User: The target is a putative monooxygenase from Actinomycetota: MLIVAGYLRVTERDRYLEACREVVEQAREAPGCLDFTLGADLLEPDRVNVYERWTNRAAVEVFRGEGTSGELDVQITAADVREFECTNEMRL

The starting binder is a nanobody: EVQLVESGGGLVQPGGSLTLSCAASGSISGYLMNAWYRQAPGKKRELVAGIYMYGIKKYMDSVKGRFTISRDNAKNSVYLQMNSLRAEDTAVYYCAATVTESGNGLETYWGQGTLVTVSS

Folding the sequences together gives this model.
């Protein structure tokens, strides 16, 4: 199981999130996607929090292929997004 | 460190097509942005097309509908399909990759460039 988590900082957060709506919809329909979210940070106005969960790396790499989108006027100014390979999980 | 190698430039007639390729050292699935820039003599380097994390694409206005950026993660390669070429597209084309560095900053790596000449 693969978790992708972290954050991005962007210049125009609302516009960035709107451009990503189709990405989130497509990801949630993709084979091997267990969860996929992009969220506005509660406190920091330029921060987008990232959470993805995938059955394996092959699944996420298929999804990360070529995409299409409209014009994007948004700059990513910082990022800390990491992949975590997980061997165990427990329901809480 | 990231190494980028462009290929596919050359001489082409107006209305013609070229495909530029950029091979990256290491996996490109970890890059925030892959892009093509160009620089004509006496002009500033300008963004031609970019593909962001999640596959979101951006094009400069003058190339929309004529150029297509794509990425092949399995081959660690980025492509620029250039159709309906015009004399104004004559430039050195550079592949670029933007990645995170220590401390959450961003670093952009550049290729050496490939010349595209559109001339009758």
């Amino acid at each position: 199981m693969l978790i992708v988590a972290g954050y991005l900082r962007v210049t125009e957060r609302d516009r960035y999130l709107e451009a990503c709506r189709e990405v989130v919809e497509q990801a949630r329909e993709a084979p091997g996607c267990l969860d996929f979210t992009l969220g506005a940070d509660l406190l920091e106005p330029d921060r987008v929090n990232v959470y993805e969960r995938w059955t394996n790396r092959a699944a996420v790499e298929v999804f990360r292929g070529e995409g299409t989108s409209g014009e994007l006027d948004v700059q990513i100014t910082a990022a800390d997004v990491r992949e975590f390979e997980c061997t165990n999980e427990m329901r809480l | 460190e990231v190494q980028l190698v462009e290929s596919g430039g050359g001489l082409v007639q107006p209305g013609g097509s070229l495909t530029l390729s950029c091979a990256a050292s290491g996996s490109i699935s970890g890059y925030l942005m892959n892009a093509w820039y160009r620089q004509a003599p006496g002009k500033k380097r300008e963004l031609v097309a970019g593909i962001y994390m999640y596959g979101i694409k951006k094009y400069m206005d003058s190339v929309k509908g004529r150029f297509t950026i794509s990425r092949d993660n399995a081959k660690n390669s980025v492509y620029l399909q250039m159709n309906s070429l015009r004399a104004e597209d004559t430039a050195v084309y550079y592949c670029a990759a933007t990645v995170t560095e220590s401390g959450n900053g961003l670093e952009t790596y550049w290729g050496q460039g490939t010349l595209v000449t559109v001339s009758s």

How does it sit on the target?

Expert: All structures and binding outcomes here come from computed models, not measurements. Numbering is sequential along each chain, with no antibody scheme.

The binder's CDR2 dominates. Its Y54 rests against target V23, F36 and L38 and hydrogen-bonds to target E52. Binder Y52 meets target I76, M53 meets V81, I56 meets S69 and L72, and K57 forms a salt bridge with E66. From the other loops, L32, T100 and L106 cover target T77 to A79, while N104 hydrogen-bonds to target Y7.

User: What does Y52L/Y54S/K58L do to affinity?

Expert: It lowers predicted affinity, leaving no reliable placement. Serine probably cannot fill the hydrophobic site that binder Y54 occupies, though the three changes cannot be separated.

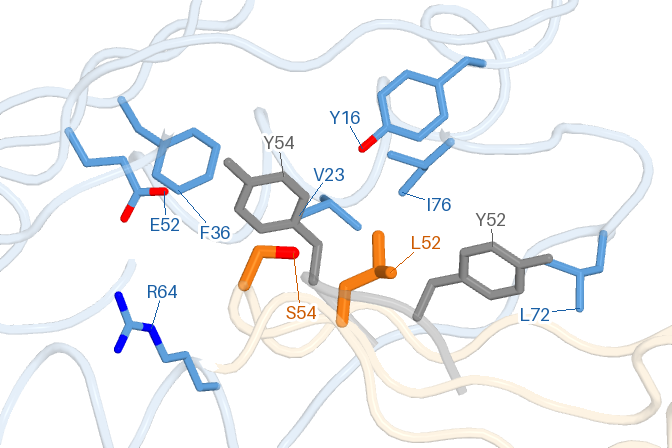
Y54S and Y52L near target V23, F36, E52 and I76, with old side chains gray, new ones orange and target residues blue. Each close-up shows one of several predicted models, with close polar atoms joined by dashes; the description keeps to bonds found in a majority of the models.

User: Is complex formation favoured or disfavoured by L32E/G55K/L106I?

Expert: Disfavoured in the prediction, with the docking uncertain. A charge replaces the leucine against target A79, and lysine may crowd target G67 and T68, which glycine only grazes. Either could contribute.

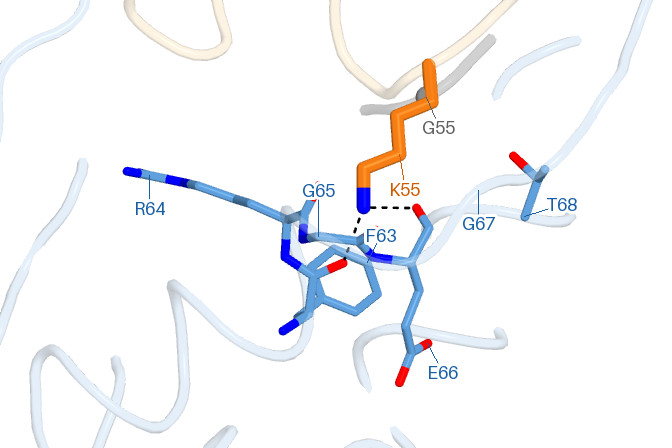
G55K beside target F63 to T68.

User: Would K57D/N104G give a stronger or weaker binder?

Expert: Weaker, as modelled, with no dependable pose. Aspartate puts a negative charge where lysine pairs with target E66, and glycine lacks the side chain that bonds to target Y7.

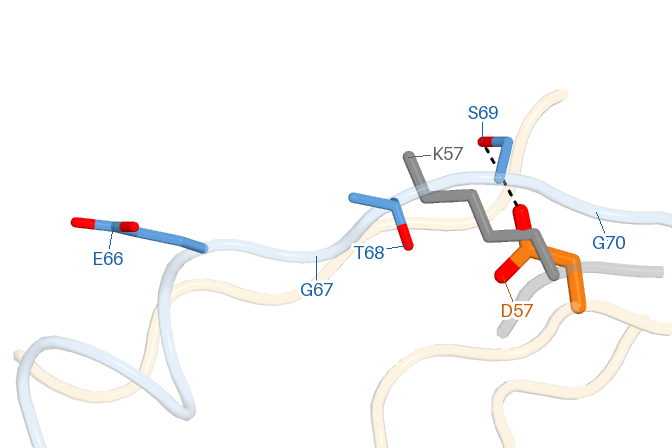
K57D beside target E66 to G70.

User: What does Y54K/K57H/L106Y do to affinity?

Expert: It lowers computed affinity, and the binder finds no convincing position. Lysine seems ill suited to the nonpolar site around binder Y54, and histidine probably weakens the pairing with target E66.

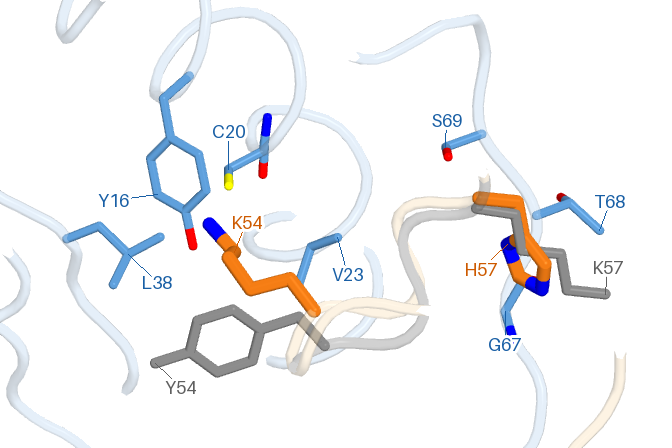
Y54K and K57H, laid onto the earlier design's pose, near target V23, L38 and T68.

User: Does L106D favour complex formation?

Expert: Predicted formation is essentially unaffected, so the starting design remains the template. Leucine lies against target T77 and A78, whereas aspartate only brushes A79, suggesting that this packing adds little.

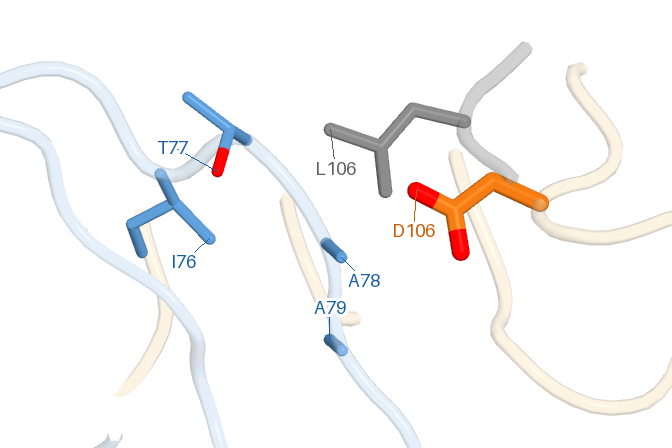
L106D beside target I76 to A79.

User: Is the binder stronger or weaker with I56F?

Expert: Stronger by prediction, and this variant becomes the template. Isoleucine touches target S69 and L72; phenylalanine keeps L72 and reaches helix residues A19, C20 and V23, plus loop residues T68 and G70. The ring probably fills a hydrophobic space between helix and loop. Binder M53 also gains target L8, while binder Y52 and L106 loosen from target I76 and T77.

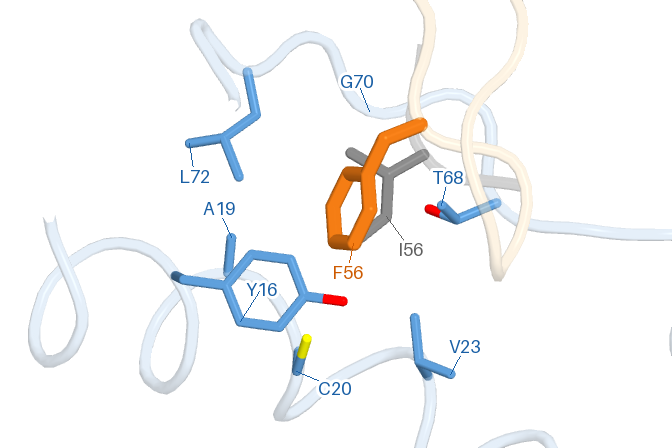
I56F among target A19, C20, V23, T68, G70 and L72.

User: How does G55H/K58L affect affinity?

Expert: Predicted affinity falls sharply, with no trustworthy pose. In this template binder K58 forms a salt bridge with target D73, which leucine cannot keep, and histidine may crowd target G67 and T68.

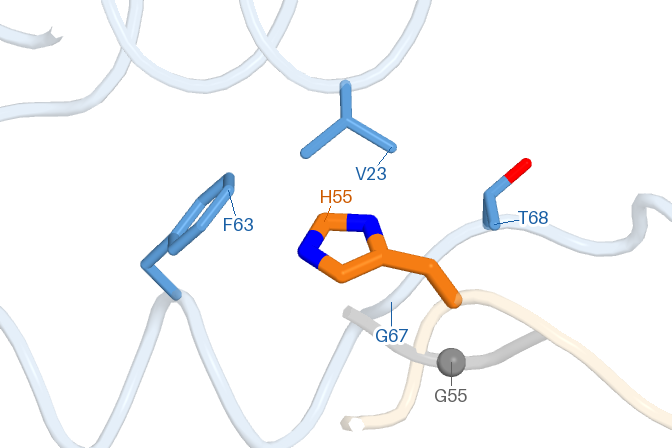
G55H, laid onto the earlier design's pose, near target V23, F63, G67 and T68.

User: Is the complex favoured or disfavoured by F56Y/L106I?

Expert: Strongly disfavoured in the model, which cannot place it reliably. Binder L106 is only lightly engaged, so I suspect the hydroxyl added within the largely nonpolar site of F56, though that change is not isolated.

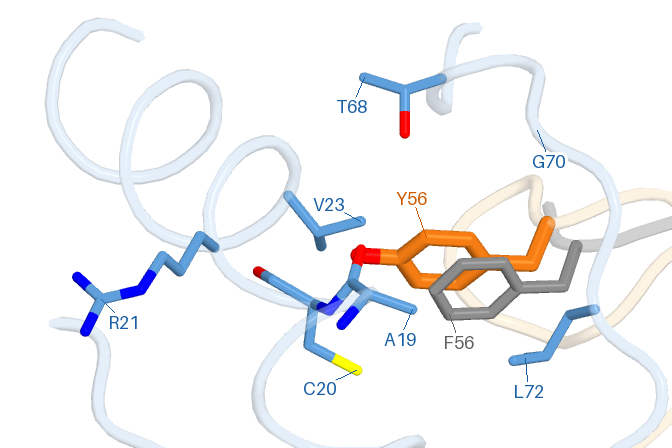
F56Y among target A19, C20, V23 and L72.

User: Would you call the K57P variant stronger or weaker?

Expert: Far weaker, as predicted, with its position unresolved. The template's K57 makes a backbone hydrogen bond with target G70. Proline lacks an amide hydrogen and restricts the backbone, so it probably disrupts that pairing.

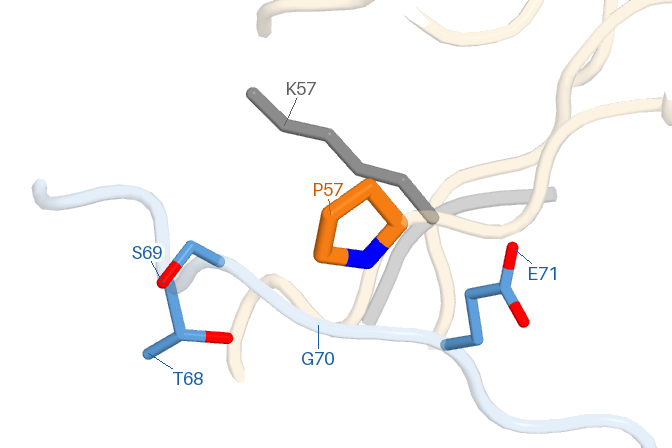
K57P beside target T68 to E71.

User: What does S29T do to affinity?

Expert: Nothing meaningful; expected affinity holds steady and the template stays. Serine hydrogen-bonds to target E61 while threonine makes no lasting contact, so that bond appears dispensable.

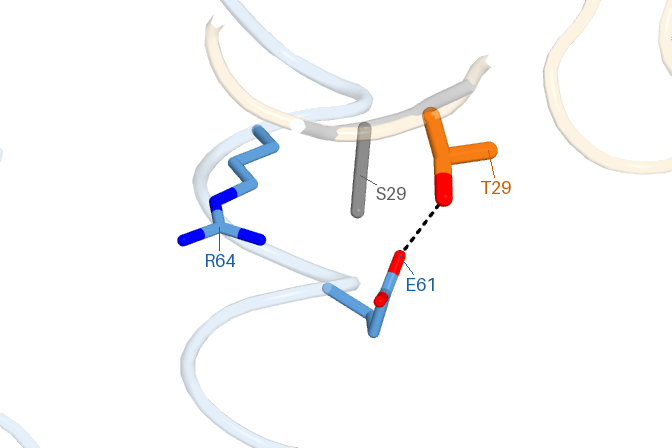
S29T near target E61 and R64.

User: Does F56W favour or disfavour the complex?

Expert: It heavily disfavours the modelled complex, and no clear pose emerges. Tryptophan is probably too bulky for the space phenylalanine occupies between target A19, C20, V23 and L72.

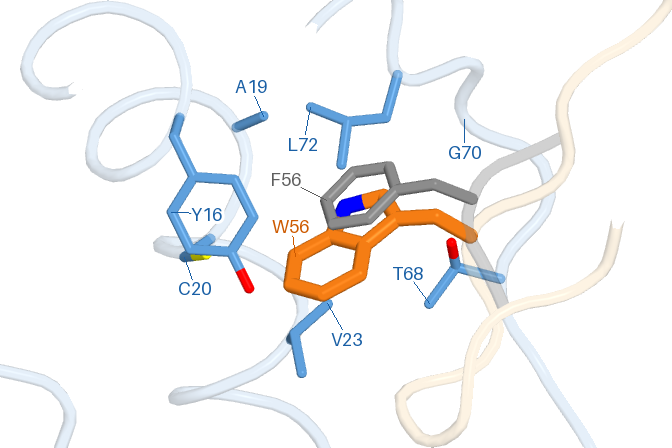
F56W among target Y16, A19, C20, V23 and L72.

User: Is S29N/L32H/F56W stronger or weaker?

Expert: Much weaker in the prediction, again without a settled placement. F56W alone causes a large drop, so this says little about the other changes, including histidine beside target A79.

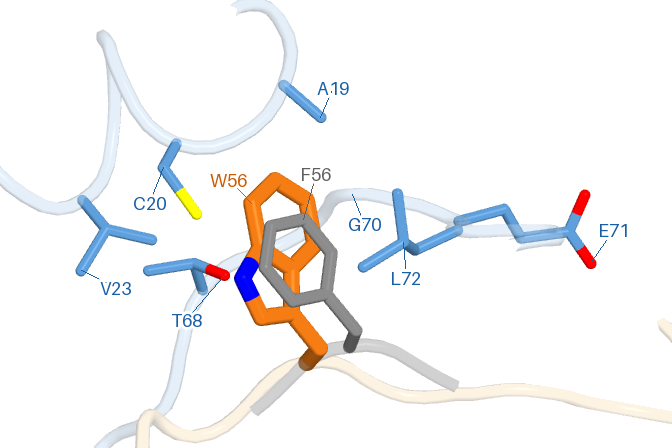
F56W near target C20, V23, E71 and L72.

User: What happens to affinity with L32I/Y52E?

Expert: Predicted affinity rises, making this the template. Binder I32 keeps target A79 and adds I76. Where tyrosine only skims target I76, binder E52 packs against it and hydrogen-bonds to target Y16. Glutamate plausibly suits this spot, offering methylenes to the isoleucine and a carboxylate to the tyrosine hydroxyl, but either change could drive the gain. Elsewhere, binder N73 bonds to the backbone of target E61, binder L106 regains target T77, and binder F56 loses target T68.

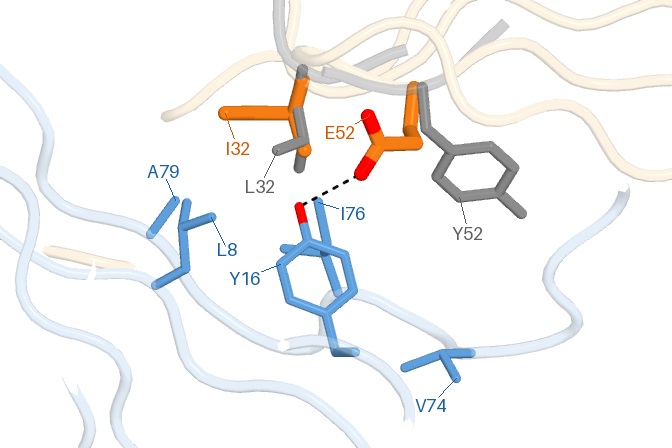
L32I and Y52E near target Y16, I76 and A79.

User: Is complex formation favoured by S29R/K57A/Y59D?

Expert: Computed formation is about the same, so the template stays. Binder A57 keeps the backbone bond to target L72 and adds one to G70, suggesting that the backbone matters more than lysine here. Binder R29 gains packing on target R57, and D59 replaces a tyrosine resting on target E71, but both bring like charges together. Gains and penalties may cancel.

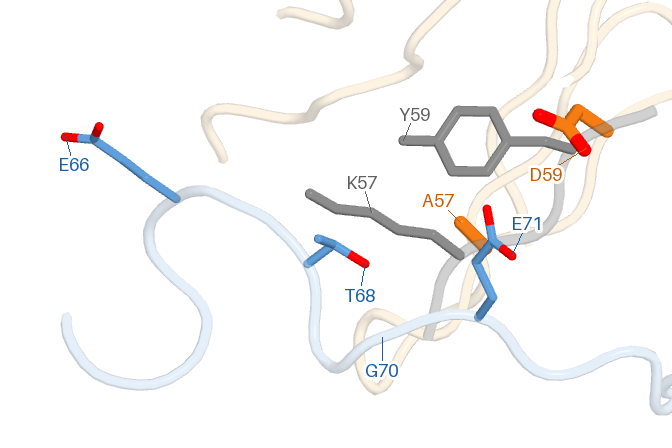
K57A and Y59D near target E66, T68, G70 and E71.

User: Would M53F/V99K/N104G make it stronger or weaker?

Expert: Stronger, the model predicts, and all three enter the template. Binder G104 trades a hydrogen bond to target Y7 for a backbone pairing with A79, perhaps helped by glycine's flexibility. Binder F53 only grazes target L8, where methionine packs, and position 99 makes no steady contact either way. Binder Y54 gains target L8, F56 gains target G70, and S29 bonds to target R64, while N73 loses its bond to target E61. No single change can be credited.

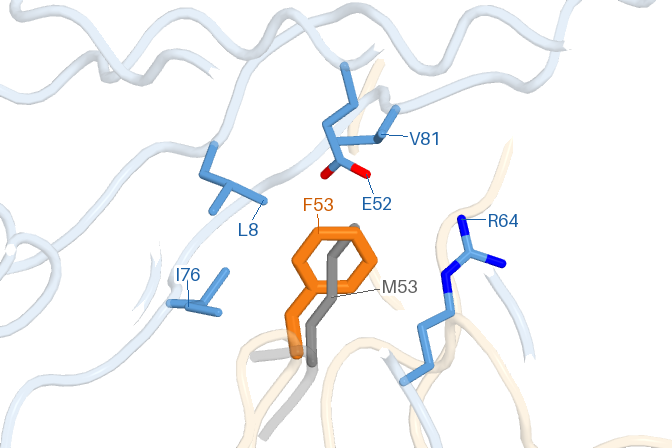
M53F near target L8, E52, I76 and V81.

User: What does E52D/F53Y/Y54N do to affinity?

Expert: It greatly lowers predicted affinity, leaving the binding mode uncertain. The shorter aspartate may not reach target Y16, and asparagine probably cannot replace the ring against target L8, V23, F36 and L38.

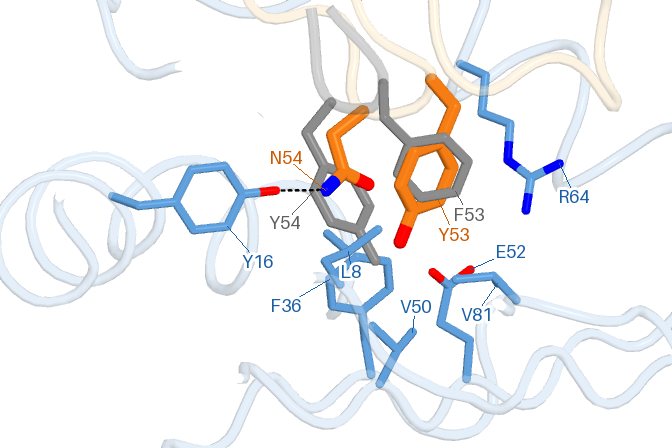
Y54N and F53Y near target L8, F36, E52 and V81.

User: Is the complex favoured or disfavoured by Y54H/G55F?

Expert: Strongly disfavoured, as computed. Binder F55 takes over target V23, F36 and L38, while H54 lies against target R64 without the tyrosine's bond to target E52. Binder E52 loses target Y16, and binder S29 its bond to target R64. Covering the hydrophobic patch apparently does not make up for those losses.

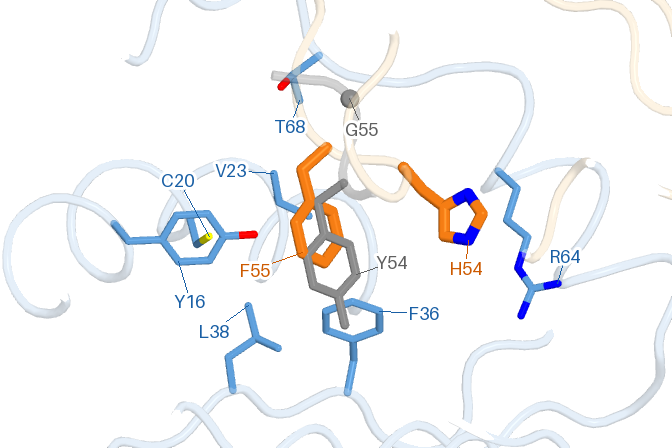
Y54H and G55F near target V23, F36, L38, R64 and T68.

User: Which design comes out best?

Expert: The one carrying L32I/Y52E/M53F/I56F/V99K/N104G, predicted to bind far better than the start, with a confidently modelled interface: EVQLVESGGGLVQPGGSLTLSCAASGSISGYIMNAWYRQAPGKKRELVAGIEFYGFKKYMDSVKGRFTISRDNAKNSVYLQMNSLRAEDTAVYYCAATKTESGGGLETYWGQGTLVTVSS

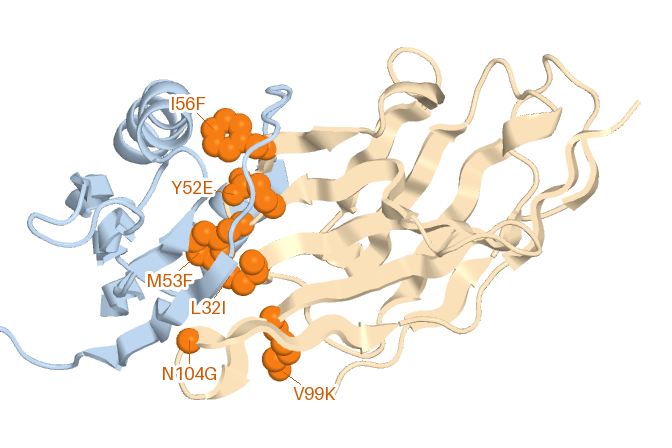
The whole final complex, with the target pale blue, the binder pale orange and side chains that differ from the start as orange spheres.

User: What does this target want from a binder?

Expert: The predictions favour two aromatic anchors in CDR2. Binder Y54 covers target L8, V23, F36 and L38 while bonding to target E52, and binder F56 fits between the target's helix around C20 and its loop at L72. They also favour a backbone at binder 57 that can pair with target G70 and L72. With support only from combined changes, they favour binder E52 against target Y16, I32 against target I76 and A79, and G104 pairing with target A79. Binder positions 29 and 106 look more tolerant.

They argue against tryptophan at binder 56 and proline at 57. Less certainly, since other changes accompany them, they discourage tyrosine at 56, replacing Y54 or K58, and bulky residues at G55.